Side-chain substitutions in a minibinder directed against Rhodomicrobium YbeY

The site on the endoribonuclease YbeY from Rhodomicrobium posed a problem of mixed chemistry. Aromatic and aliphatic side chains on its helices and strands lay among histidines, carboxylates and proline-rich loops, so a binder had to cover nonpolar surface while accommodating the polar groups beside it.

The target sequence was: MTPHMTVSETNTSSDPDPSGEGEPYRIGTDISIEDDRWVSVDGLEDLIPKLVAETLREAGLTPEDACVSVALMSGEQVRSLNKVFRSKDADTNVLSFPSPEAARSAVLEDEPAFLGDVALSYDAVVGEAQAQAKTPLQHTAHLVAHGVLHLVGFDHEADADADAMEAAERVILARFGIPDPYRDDTSNSAQTL

The starting binder, a largely helical chain of 63 residues, was: MKASLYFKFEIAKWYFSGMSKKEIIKELKKLLGNDDIDDDELAKWLDKLIERIKYDKKNLKEF

All structures and outcomes described here were computed, with designs judged at the modelled interface, and none was measured. Each step altered the current lead, meaning the best binder up to that point.

1. The first step combined L32F and E62K. Binder L32 had no consistent contact, while E62, in the C-terminal tail, formed a salt bridge with target R86 and a backbone hydrogen bond to target H150. The pair was predicted to be binding-neutral and was not kept. The binder shifted, F32 remained unengaged, and K62 preserved the packing on R86 and the hydrogen bond despite bringing two positive charges together. The salt bridge therefore seemed dispensable in this combination.

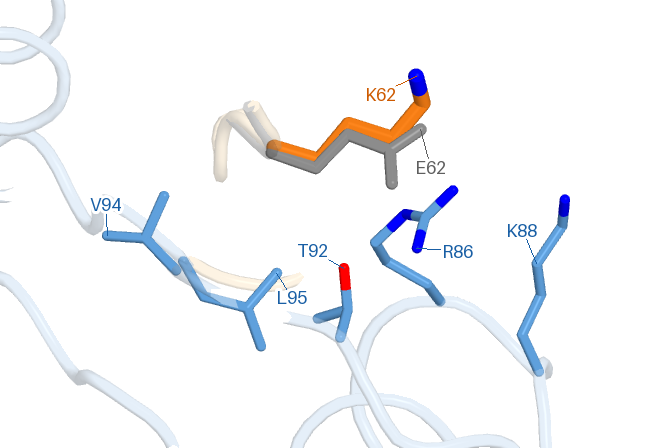
E62K near target R86, K88 and L95, with the old side chain in gray, the new one in orange and target residues in blue. Only one of the repeated predictions is pictured each time, with dashes for its possible hydrogen bonds; the text follows the consensus of the predictions, so the two can differ.

2. M1L replaced the binder's N-terminal methionine, which had no lasting contact with the target. The variant showed parity in predicted affinity with the current lead and was set aside. Leucine found no partner either, which probably explained the indifference.

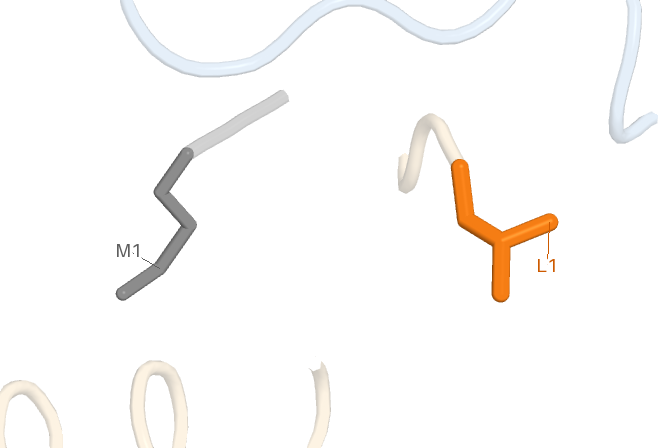
M1L, with the old binder laid onto the new pose and no target residue near enough to be drawn.

3. Y55M removed an aromatic ring in the binder's third helix that rested on target S99 and P100. Given this substitution, the binder was expected to bind worse, and tyrosine was retained. Methionine made no stable contact, and in the altered pose binder D56 approached the like-charged target D117. Rings stack well against proline, and a flexible thioether was probably a poor replacement.

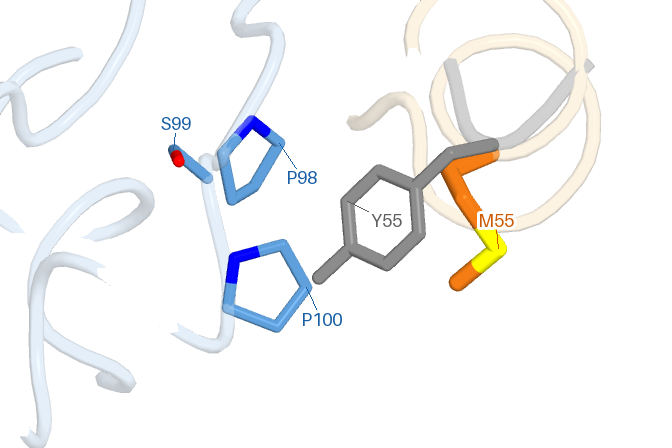
Y55M beside target P98, S99 and P100.

4. W45Y changed a third-helix tryptophan that lay against target P18 and hydrogen-bonded to its backbone. Computed affinity held steady, and the current lead stood. Tyrosine bonded to the backbone of target P16 instead, suggesting that this loop could accept either aromatic donor.

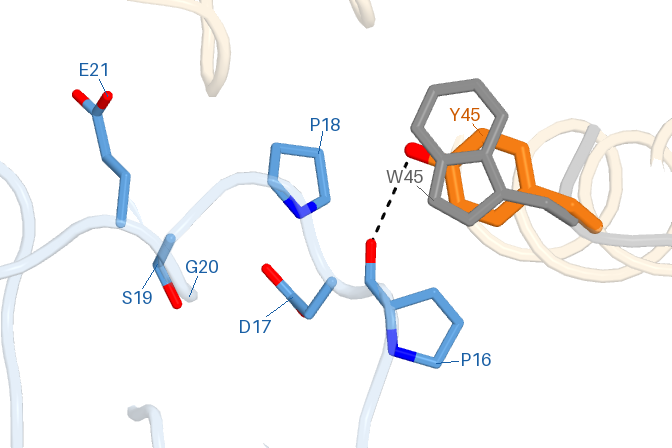
W45Y along the target loop from P16 to E21.

5. K2R and A3G were introduced together near the binder's N-terminus, where K2 lay against target E23 and A3 had no regular partner. They were predicted to help binding, and the variant became the current lead. R2 held no contact and G3 only grazed target S32, so the local interactions did not explain the gain. The binder's repositioning may have contributed, but neither substitution could be credited alone.

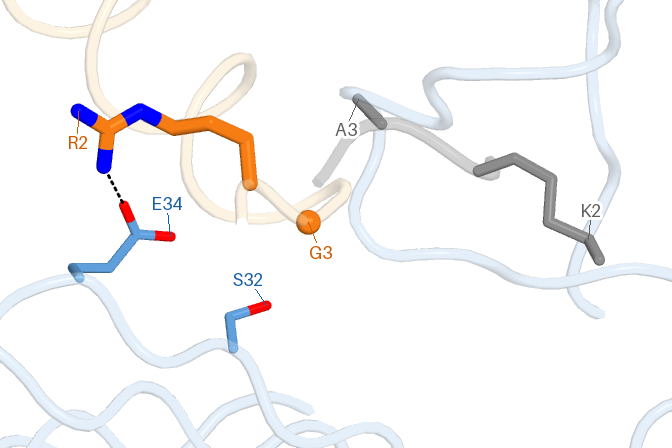
K2R and A3G near target S32 and E34, with the old binder laid onto the new pose.

6. L60M and F63I altered the binder's tail. L60 sat among target F85, R86, L95 and F97, and F63 against target N93, V94, H142, L143 and H146. The model indicated a loss in affinity relative to the current lead, and both were discarded. M60 kept the same partners, whereas I63 reached only V94, H146 and H150. As the pose moved, binder K61 and E62 lost their contacts with target H150. The smaller, branched isoleucine may have filled the pocket poorly, although a cost from methionine could not be excluded.

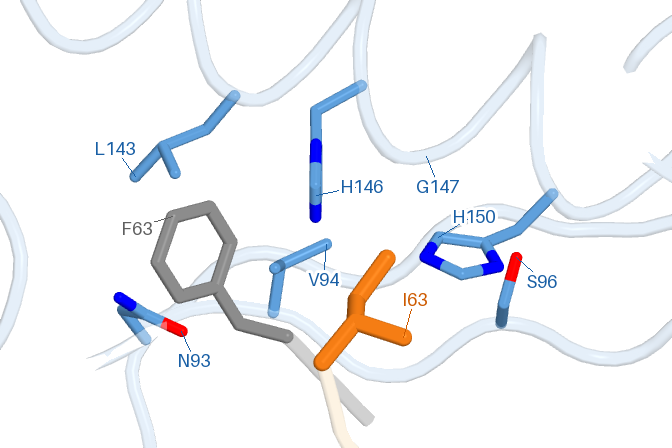
F63I among target N93, V94, L143, H146 and H150.

7. K8L and Y55F replaced a first-helix lysine paired with target D117 and the tyrosine on target S99 and P100. The binder was expected to bind no differently, and the current lead was unchanged. L8 met target F85, while F55 covered target P98 as well as S99 and P100. The first helix resettled, exchanging several contacts and gaining a hydrogen bond from binder S4 to target D117. Gains and losses may have balanced, and the hydroxyl at position 55 appeared unnecessary for packing.

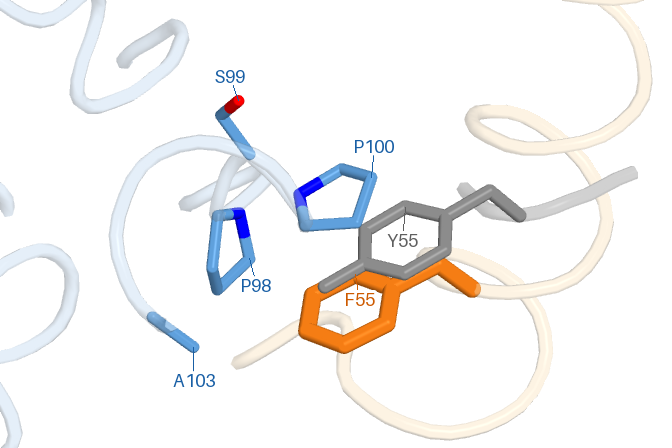
Y55F beside target P98, S99, P100 and A103.

8. F7V and Y55E removed two binder rings, the first lying on target P16 and the second on target S99 and P100. Predicted affinity went down, and neither was adopted. Both new side chains were left without regular partners, and in the shifted pose binder R52 lost its hold on target S99 and the F97 backbone. Although the two effects were not separated, the result agreed with steps 3 and 7 in suggesting that position 55 favored a ring.

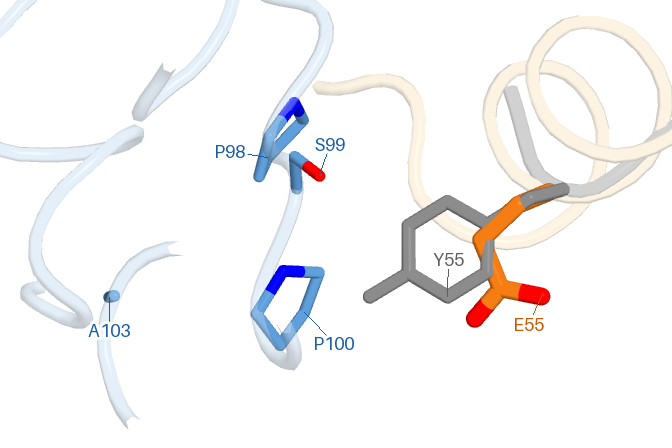
Y55E beside target P98, S99, P100 and A103.

9. F7M was paired with R52Q. Binder F7 contacted target P16, while R52, in the third helix, formed a salt bridge with target D117, hydrogen-bonded to the F97 backbone and lay against S99. The pair was predicted to hinder binding and was dropped. The pose changed, M7 lost the proline contact, and Q52 merely brushed target P100. Glutamine lacks the charge and reach of arginine, a plausible cause, though the missing ring may also have mattered.

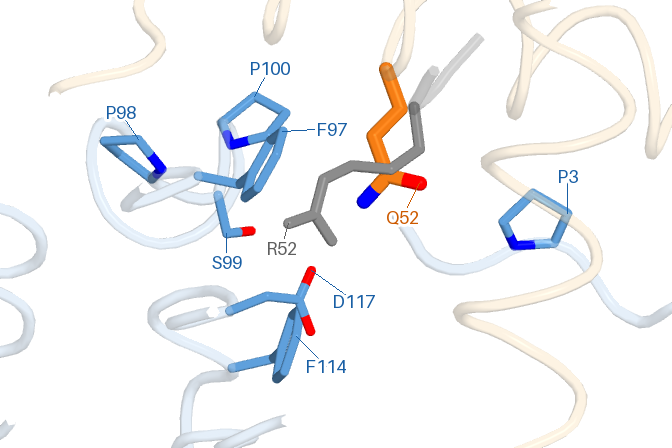
R52Q near target F97, S99, P100 and D117.

10. D56T changed a third-helix aspartate that lay against target F85 and F97. Modelled affinity fell below that of the current lead, so aspartate stayed. Threonine kept both partners, but binder R52 left target S99 and the F97 backbone and gained a salt bridge with target E101. Binder F9 also lost target M73. The cost thus seemed indirect: D56, one helical turn from R52, may have helped to orient the arginine.

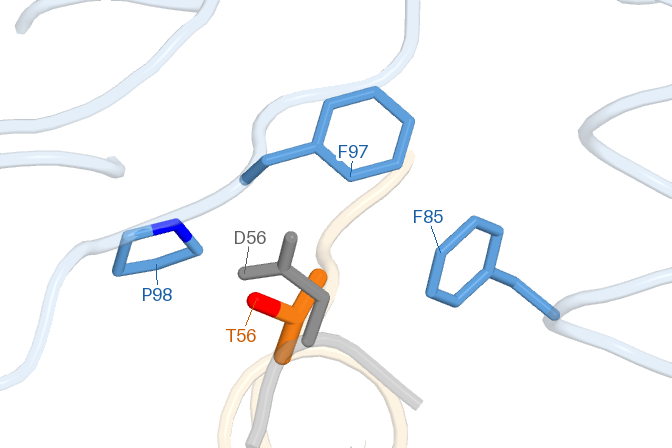
D56T beside target F85, F97 and P98.

11. L32F and R52Y were applied together. Binder L32, in the second helix, now touched target P16, and R52 engaged target F97, S99 and D117. The variant was expected to bind worse and was not carried forward. After a shift in pose, F32 met target M5, while Y52 lay against target P100, E101 and F114 and hydrogen-bonded to E101. This packing apparently did not make up for the lost interactions. As in step 9, however, the arginine was not replaced in isolation.

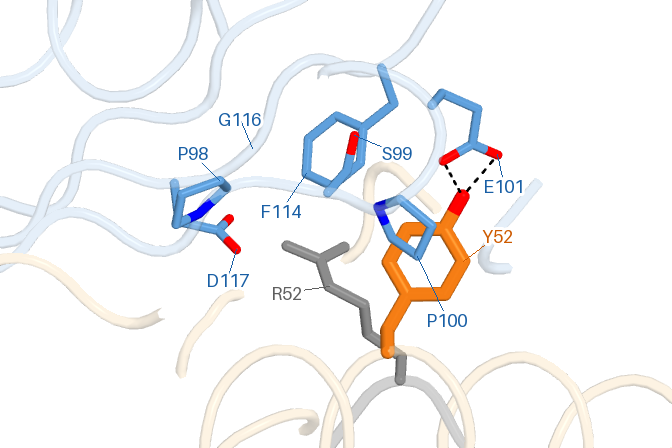
R52Y among target P100, E101, F114 and D117.

12. S4Q lengthened a first-helix residue that only skimmed target D17 and S32. Computed affinity was essentially unchanged, and serine was kept. Glutamine formed no persistent contact, implying that little had depended on this side chain.

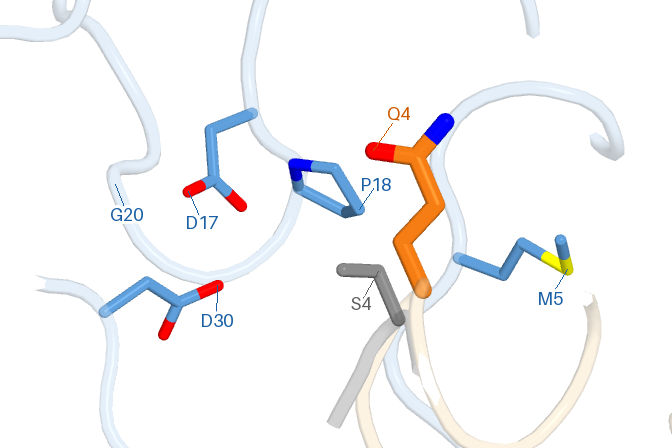
S4Q near target M5, D17, P18 and D30.

13. E41H replaced a third-helix glutamate with no regular target partner. The substitution was predicted to be binding-neutral and was passed over. The pose moved and histidine came lightly against target S19 and G20, probably too marginal a contact to matter.

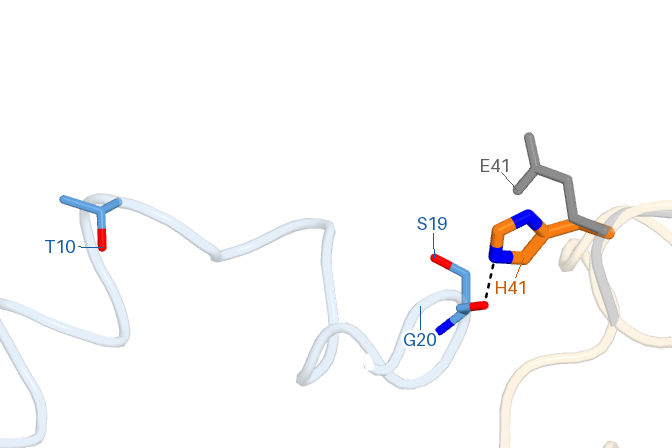
E41H near target T10, S19 and G20.

14. F9A truncated a first-helix phenylalanine that pressed on target M73, L81 and F97. The model showed a gain in affinity, and this variant became the current lead. Alanine retained only L81, but the binder moved, so that its L5 traded target A71 for M73, its K8 reached target F85 and its R52 reached target P100. The bulky ring may have kept neighboring side chains from settling onto the nonpolar surface.

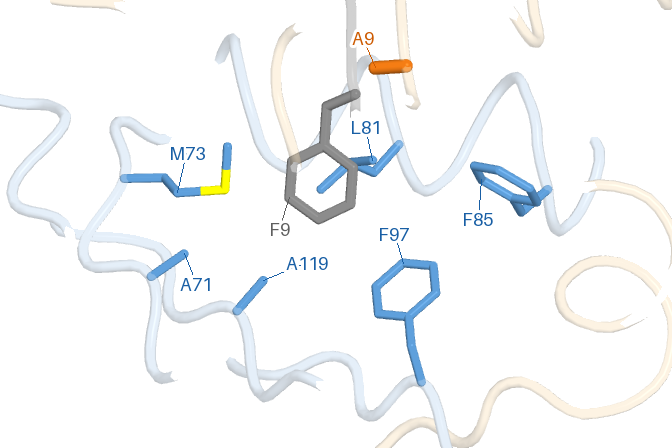
F9A facing target M73, L81, F85 and F97.

15. Y6L changed a first-helix tyrosine that made only glancing contact with target E34. The binder was expected to bind better, and the substitution was kept. Leucine fitted against target E34, M73 and Q77, suggesting that a compact aliphatic group suited this surface. The predicted gain came even though binder K8 and R52 both lost their salt bridges to target D117, and R52 its hydrogen bond to the F97 backbone.

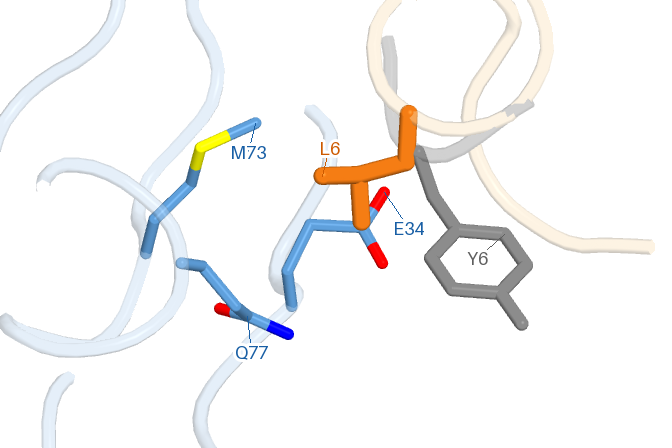
Y6L against target E34, M73 and Q77.

The best design carried K2R, A3G, Y6L and F9A. It was predicted to bind far better than the starting binder, and its interface was modelled with confidence.

Its sequence was: MRGSLLFKAEIAKWYFSGMSKKEIIKELKKLLGNDDIDDDELAKWLDKLIERIKYDKKNLKEF

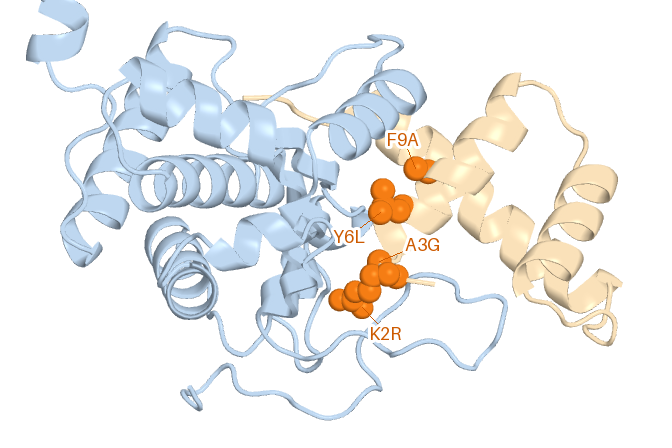
The final complex, with the target in pale blue, the binder in pale orange and side chains that differ from the start as orange spheres.

Taken together, the predictions favored compact nonpolar side chains where the first helix met target M73, L81 and F97: leucine at binder position 6 and alanine at 9, alongside the unchanged L5. In the third helix, they favored an aromatic ring at 55 against target P100, aspartate over threonine at 56, and probably arginine at 52. That arginine finally paired with target D15 and lay against S99 and P100, so its particular bond to D117 appeared inessential. Binder F7 and W45 covered the target's P16–P18 loop, where tyrosine was tolerated at 45.

In the tail, the models favored keeping L60 against target F85, L95 and F97, and F63 in the pocket lined by V94, L143 and H146. Between them, binder K61 bonded to the target S96 backbone and paired with D155, though it was never varied. The changes to avoid, on these predictions, were loss of the ring at 55, threonine at 56 and a return to bulky rings at 6 or 9. Replacing F7, R52, L60 or F63 also appeared unfavorable, with the reservation that each was changed only alongside another residue.